# Nanobody mutants against small ribosomal subunit protein bS16c

Target, small ribosomal subunit protein bS16c: MVKLRLKRYGRKKQPSYRIVVMDSRNKRDGKAIEELGFYNPINNETRVDISKVLQRLAQGAQTTRTVQNILNKAQIIAKENN

Starting nanobody, numbered sequentially along the chain: EVQLVESGGGLVQPGGSLRLSCTASGMVSSNDYMGWYRQAPGNQRELAATILGYYYTVYADSVKGRFTISRDKNTVYLQMNSLKPEDTAVYYCHLLRYYYYGGYANYWGQGTQVTVSS

Folding the sequences together gives this model.
């Protein structure tokens, strides 16, 4: 089972993140299967490959809560109210 | 529960056109993605085109300018023009729904064969 999650990139005090596809059995620091984009928490810049995200969701990939929120804020997904 | 019913596949010559349609039998939302994924023999199922609501479209690079997706309430249409042999595949209607509290659902149609051959 694969999961979309953030992978930390950069150095202490200057964090940046890649949005990645991981095997859910791997530890957080394991190798990513695919990179889908990046997220910079300092300026809230988000850039994702929408087609790749949609492809992975169609294949049943799970998402962490943090990734879900990033995708929703970027208007790539819209959450149903309920 | 959403059920998707597809139609419009068939055999066509290169350069020809086909129009696929897919009707959802359950509740649909303007927040759902509705669209088409396709699978050629030996390949993984891949995005062809999808639409969020009525206006936000996403196309695979291989079909841009030739395919047009549109939606009228519960029905999504894919107009396929300038068809090429490489478009030969089973086309699956797809609906993606994302829930407020997390999680999402994929719904798939039965698939319709599109064959582009001389």
């Amino acid at each position: 089972m694969v999961k979309l999650r953030l992978k930390r990139y950069g150095r202490k005090k200057q964090p940046s993140y890649r949005i990645v596809v991981m095997d859910s059995r791997n530890k957080r620091d394991g190798k990513a299967i695919e990179e889908l984009g990046f997220y910079n928490p300092i300026n809230n810049e988000t850039r994702v490959d929408i087609s790749k995200v949609l492809q992975r969701l169609a294949q049943g990939a799970q998402t962490t809560r943090t990734v879900q929120n990033i995708l929703n804020k970027a208007q790539i997904i819209a959450k149903e109210n309920n | 529960e959403v059920q998707l019913v597809e139609s419009g596949g068939g055999l066509v010559q290169p350069g020809g056109s086909l129009r696929l349609s897919c009707t959802a039998s359950g509740m649909v939302s303007s927040n759902d993605y509705m669209g088409w994924y396709r699978q050629a023999p030996g390949n993984q199922r891949e995005l062809a085109a999808t639409i969020l609501g009525y206006y936000y479209t996403v196309y695979a690079d291989s079909v841009k300018g030739r395919f047009t997706i549109s939606r009228d309430k519960n029905t999504v249409y894919l107009q396929m023009n300038s068809l090429k042999p490489e478009d030969t595949a089973v086309y699956y209607c797809h609906l993606l729904r994302y829930y407020y509290y997390g999680g999402y659902a994929n719904y798939w149609g039965q698939g319709t064969q599109v064959t582009v051959s001389s």

All structures and outcomes below are computational predictions, not experimental measurements.

## N31W

N31, in the nanobody's CDR1, rested against target A78. Replacing it with tryptophan left the ranking about the same, and the starting design remained the baseline. W31 also touched only A78, so the much larger side chain apparently found no further surface to use.

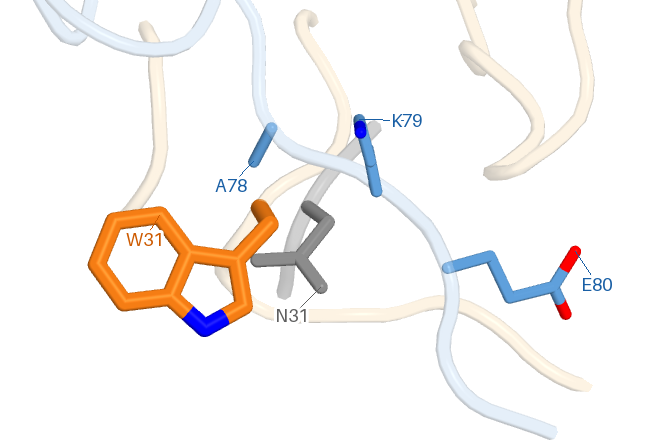
N31W near target A78, K79 and E80, with the old side chain in gray, the new one in orange and target residues in blue. The close-ups each come from a single predicted structure, whose polar contacts are dashed; the text counts only contacts that most of the models share.

## G103Y

G103, in CDR3, only grazed target Q68. The tyrosine mutant ranked better and became the baseline.

Y103 itself just brushed target Q62 and Q68, but contacts shifted around it. Binder N31 gained a hydrogen bond to the target K79 backbone, the binder Y99 backbone bonded to target Q68, and binder H94 reached target A58. Binder Y104 lost its bonds to the backbone of target L57 and A61. Replacing a flexible glycine may have favored a different loop conformation.

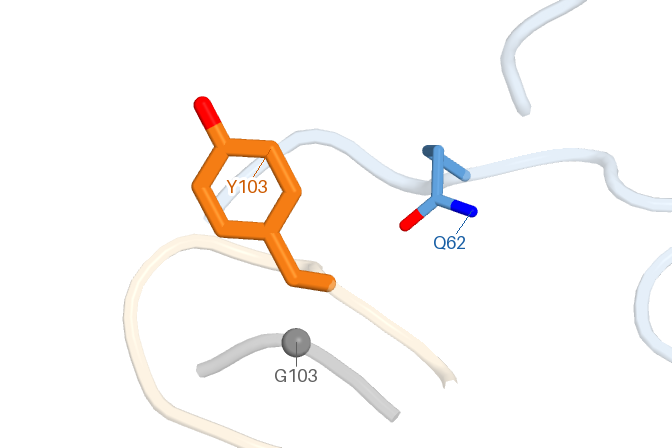
G103Y beside target Q62.

## Y103R

The newly introduced Y103, in light contact with target Q62 and Q68, was changed to arginine. The mutant performed about as well in silico and was not kept. R103 made the same glancing contacts, suggesting that the aromatic ring was not what mattered here.

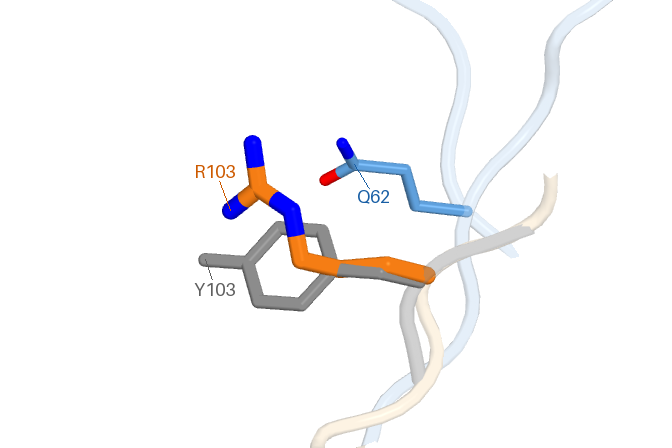
Y103R beside target Q62.

## H94I

H94, at the base of CDR3, lay against target A58. With isoleucine in its place, the mutant was far less likely to bind, by the model, and was discarded. No reliable pose was obtained, so contacts could not explain the drop. A β-branched, nonpolar residue may have disturbed the foot of the loop.

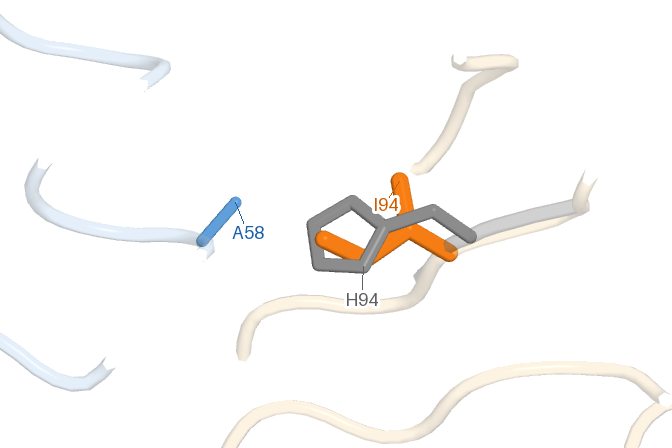
H94I near target A58.

## L52I

CDR2 residue L52 made a hydrophobic contact with target I77. Its isomer isoleucine was predicted to bind worse, and leucine stayed. I52 held no consistent target contact, and binder N31 lost both target A78 and K79, although binder T50 reached target L54. Because the two side chains are equally large and nonpolar, their branching was the likely cause.

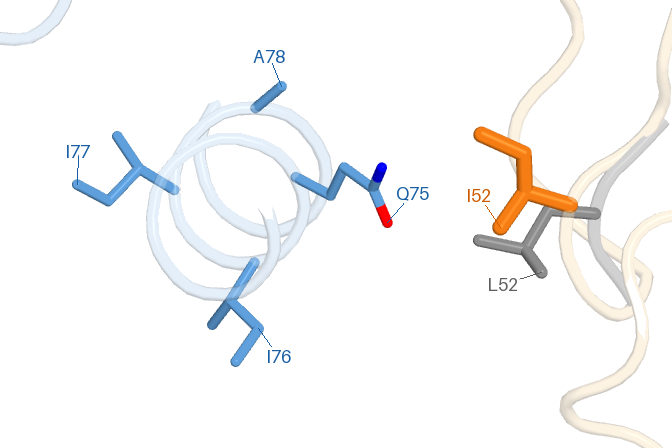
L52I alongside target Q75, I76, I77 and A78.

## Y99H

Y99, in CDR3, hydrogen-bonded to target Q68 through its backbone. Histidine made no clear difference to the ranking and was not adopted. The bond persisted, as expected for one that does not involve the side chain. Binder Y37 and L47 gained contact with target Q55, while binder N31 lost its bond to target K79.

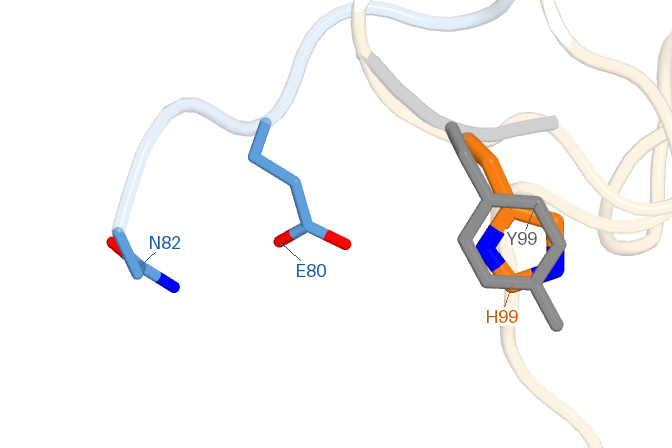
Y99H with target E80 and N82.

## Y33F

Y33, in CDR1, sat against target L54 and hydrogen-bonded to the target I76 backbone. The edit to phenylalanine, which removes only the hydroxyl, was expected to reduce affinity and was rejected. F33 touched both L54 and I76 but formed no hydrogen bond, and binder H94 lost contact with target A58. A purely nonpolar ring may have been a poor neighbor for the polar backbone.

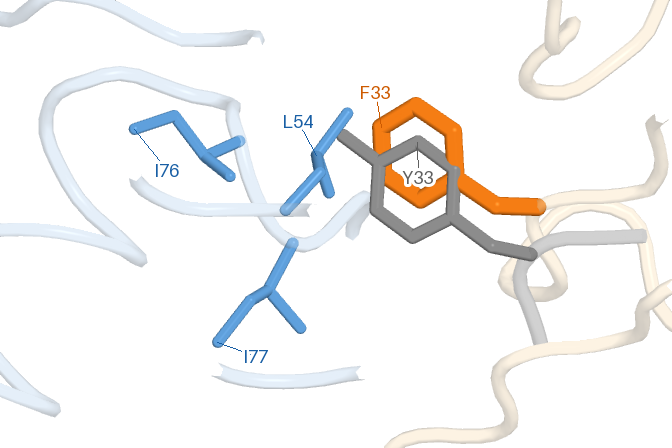
Y33F beside target L54, I76 and I77.

## Y104F

Y104, in CDR3, contacted target L57, Q62 and T63. It hydrogen-bonded to T63 and Q68 through its side chain and to Q62 through its backbone. The phenylalanine mutant ranked level with the baseline, which was retained.

F104 kept the backbone bond and lay against target L57, T63 and I77. The hydroxyl therefore seemed dispensable, perhaps because the added hydrophobic contact offset its loss.

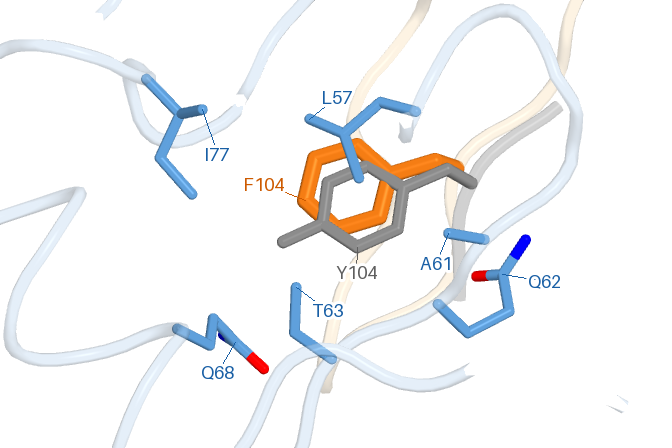
Y104F among target L57, A61, Q62, T63, Q68 and I77.

## Y101Q

CDR3 residue Y101 leaned on target R65. Glutamine was predicted to bind about equally well and was not carried forward. Q101 preserved that contact and added a backbone hydrogen bond to target Q68, while binder Y104 lost its own bond to Q68. Contact with R65 did not appear to require a ring.

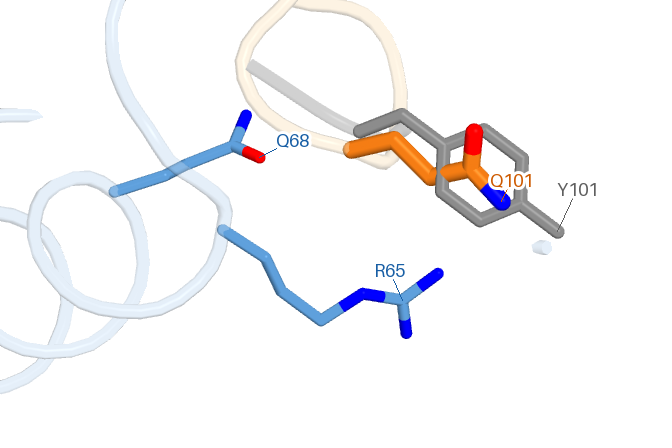
Y101Q near target R65 and Q68.

## L96I

L96, in CDR3, met L57 on a target helix. The isoleucine mutant underperformed in silico and was dropped. I96 still touched L57, but the nanobody shifted on the target: binder N31 lost target A78 and K79, and binder Y33 lost its bond to target I76. Branching closer to the backbone probably altered how the two surfaces fitted together.

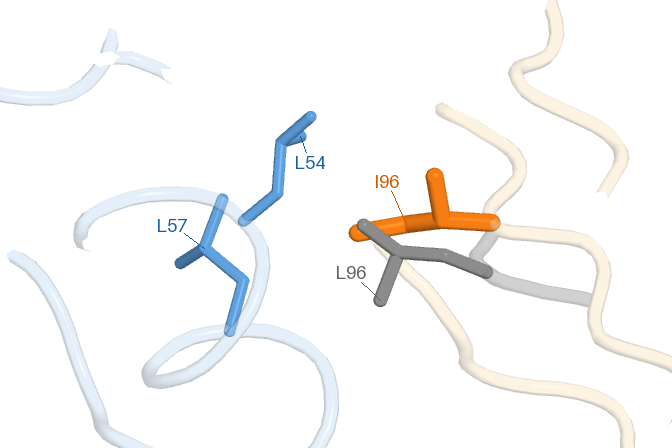
L96I near target L54 and L57.

## Y33S

Binder Y33, with its contact on target L54 and its bond to the target I76 backbone, was shortened to serine. The ranking was essentially unchanged, and tyrosine was retained.

S33 only brushed target I77, and binder N31 lost target A78 and K79. Serine thus gave up the same hydrogen bond as phenylalanine without the penalty, so that bond alone could not explain the Y33F result. The position may accept a hydroxyl-bearing side chain, large or small, more readily than a bare ring.

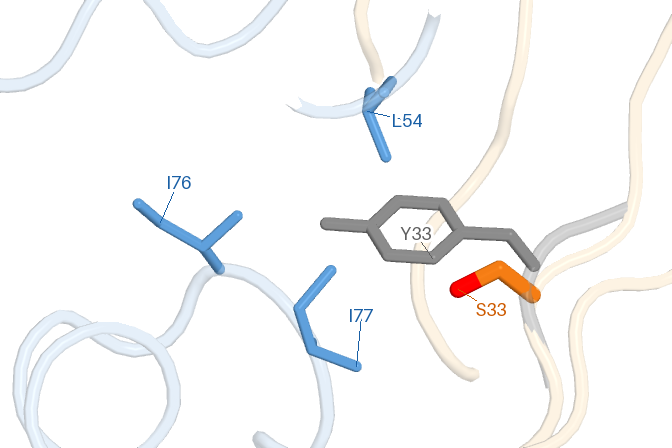
Y33S beside target L54, I76 and I77.

## G102L

G102, in CDR3, formed a backbone-to-backbone hydrogen bond with target T63 and another bond from its backbone to target Q68. Leucine here ranked worse and was not kept. L102 touched target T64, R65 and Q68 but made neither bond, and binder Y101 lost target R65. The added side chain likely prevented the close approach of the two backbones.

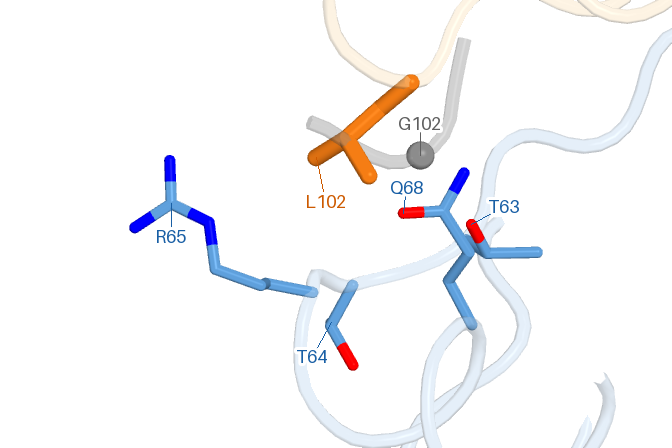
G102L against target T63, T64, R65 and Q68.

## G102N

The same glycine, bonded to target T63 and Q68, was replaced with asparagine. By the model, this mutant was less likely to bind, and the baseline stood.

N102 touched T63 and bonded to its backbone, but the original pair of bonds was gone. Binder Y99 and Y104 also lost their bonds to target Q68. With both a polar and a nonpolar replacement disfavored, the site probably required glycine's small size or backbone freedom.

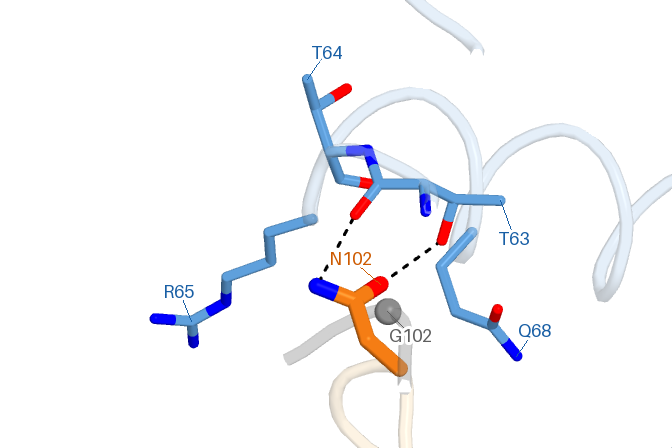
G102N against target T63, T64, R65 and Q68.

## Y104E

Binder Y104, which contacted target L57, Q62 and T63 and bonded to Q68, was changed to glutamate. The mutant was predicted to bind worse and was set aside.

E104 only skimmed target L57, G60 and A61, and binder G102 lost its backbone pairing with target T63. New bonds from binder S29 and N31 to target E80 did not compensate. Since phenylalanine was tolerated, this partly hydrophobic site seemed to prefer a ring to a negative charge.

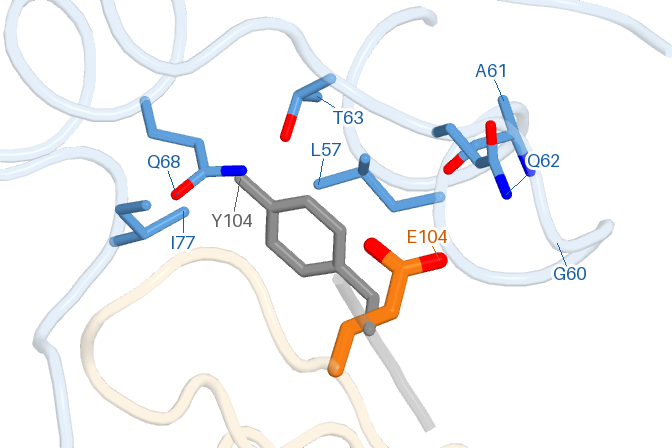
Y104E among target L57, G60, A61, Q62, T63, Q68 and I77.

## Y103K

Binder Y103, at the edge of target Q62 and Q68, was exchanged for lysine. The mutant ranked about the same, so tyrosine stayed. K103 grazed the same two residues, and no other contacts changed. The similar results for tyrosine, arginine and lysine suggested that the earlier gain came from replacing glycine rather than from a specific side-chain interaction.

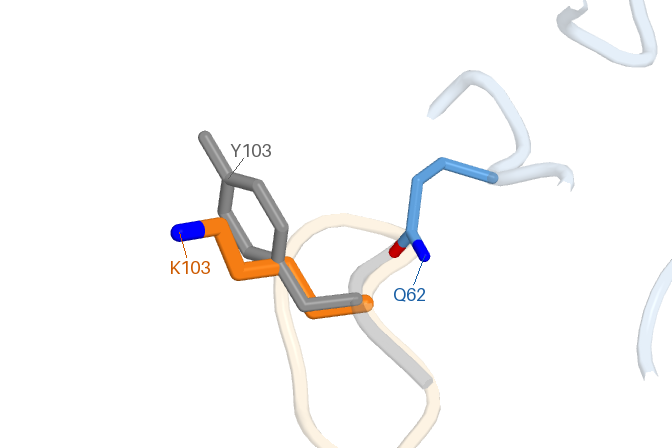
Y103K beside target Q62.

## Y98F

Y98, in CDR3, lay along target I77 through E80 and hydrogen-bonded to the A78 backbone. The phenylalanine mutant underperformed the baseline in silico and was rejected.

The pose changed, with F98 moving to target L57, Q68, L71 and N72. Binder N31 lost target A78 and K79, and binder Y33 traded its bond to target I76 for one to L71. The hydroxyl may have helped hold the ring along the target's C-terminal segment.

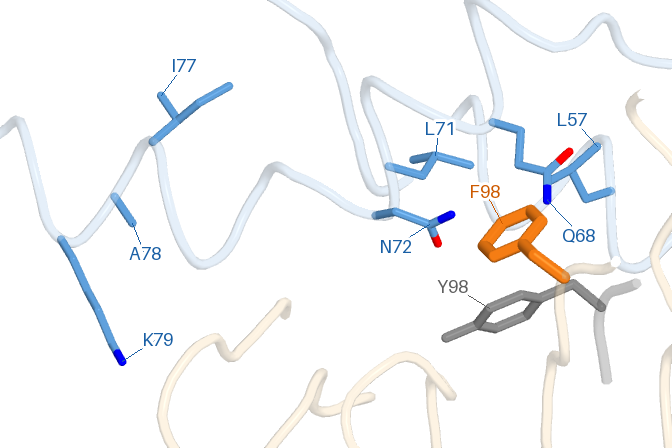
Y98F with target L57, Q68, L71, N72, I77, A78 and K79.

## Y99G

Binder Y99, whose backbone bonded to target Q68, was reduced to glycine. This edit was expected to enhance affinity, and the mutant became the baseline.

G99 kept the bond, and the only other change was that binder Y98 lost target E80, so the contacts did not account for the gain. Because histidine had been neutral, removing the side chain altogether may have relieved crowding or allowed a more favorable turn.

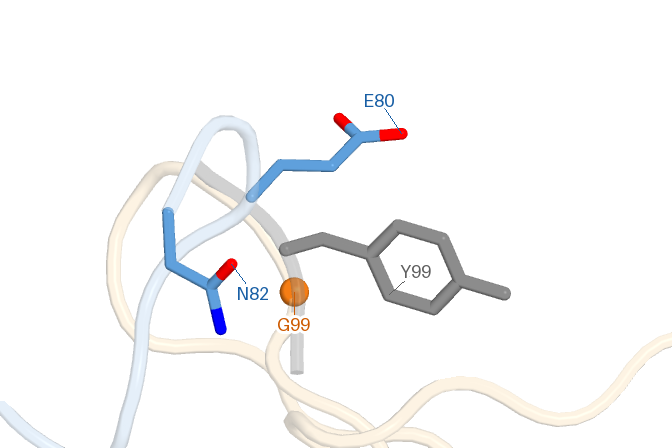
Y99G with target E80 and N82.

## Y56G

Y56, in CDR2, made marginal contact with target I50 and Q75. The glycine mutant ranked on a par with the new baseline and was not adopted. G56 had no stable target contact. Nearby, binder L52 reached target L54 and binder Y55 reached target Q75, while binder N31 lost target A78 and K79. The ring at position 56 appeared to contribute little.

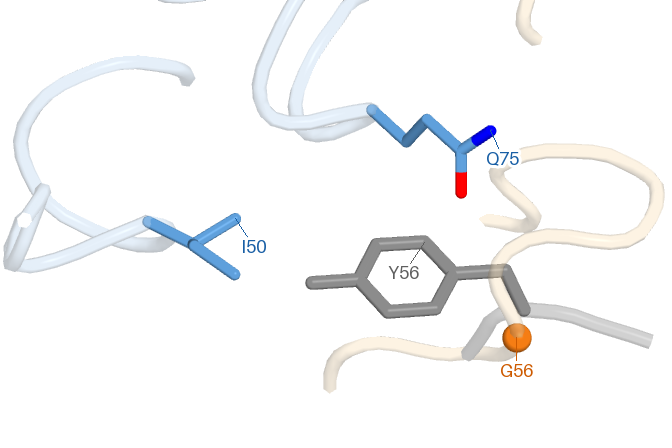
Y56G near target I50 and Q75.

## The design carrying G103Y and Y99G

The best design combined G103Y and Y99G, both in CDR3. It ranked far better than the starting nanobody, and its interface was predicted with moderate confidence.

Final sequence: EVQLVESGGGLVQPGGSLRLSCTASGMVSSNDYMGWYRQAPGNQRELAATILGYYYTVYADSVKGRFTISRDKNTVYLQMNSLKPEDTAVYYCHLLRYGYYGYYANYWGQGTQVTVSS

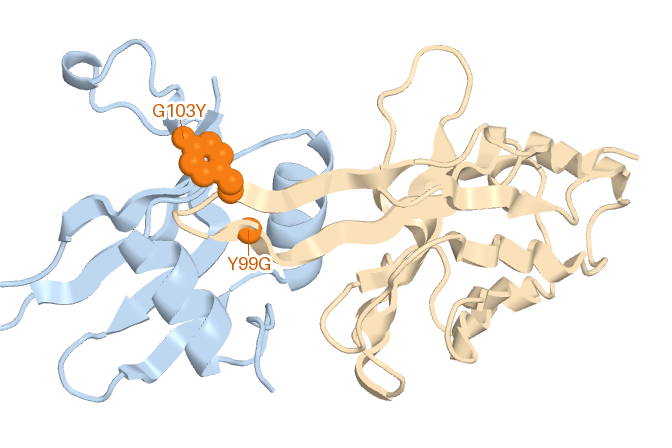
The final complex, with the target in pale blue, the nanobody in pale orange and the side chains that differ from the start as orange spheres.

## What the predictions favor against this target

The target's helix from I50 to A58 was covered by binder Y33, V58, H94 and L96, along with the untested framework residues Y37, L47 and W108. The predictions favored histidine at 94 and leucine at 96, as well as leucine at 52 beside target I77 and A78. Isoleucine was unfavorable at all three, especially 94.

Along target T63 to Q68, the models relied heavily on CDR3 backbone hydrogen bonds. They favored glycine at binder 99 and 102, but a side chain at 103, where tyrosine, arginine and lysine served equally. Binder 104, against target L57, T63 and I77, suited either tyrosine or phenylalanine but not glutamate.

At target I76 to K79, the predictions favored tyrosine at binder 98 and tyrosine or serine at 33, with phenylalanine best avoided at both. Binder 31, 56 and 101 each tolerated the one replacement tried. Overall, the predicted gains seemed to come from the shape of CDR3 more than from added side-chain contacts.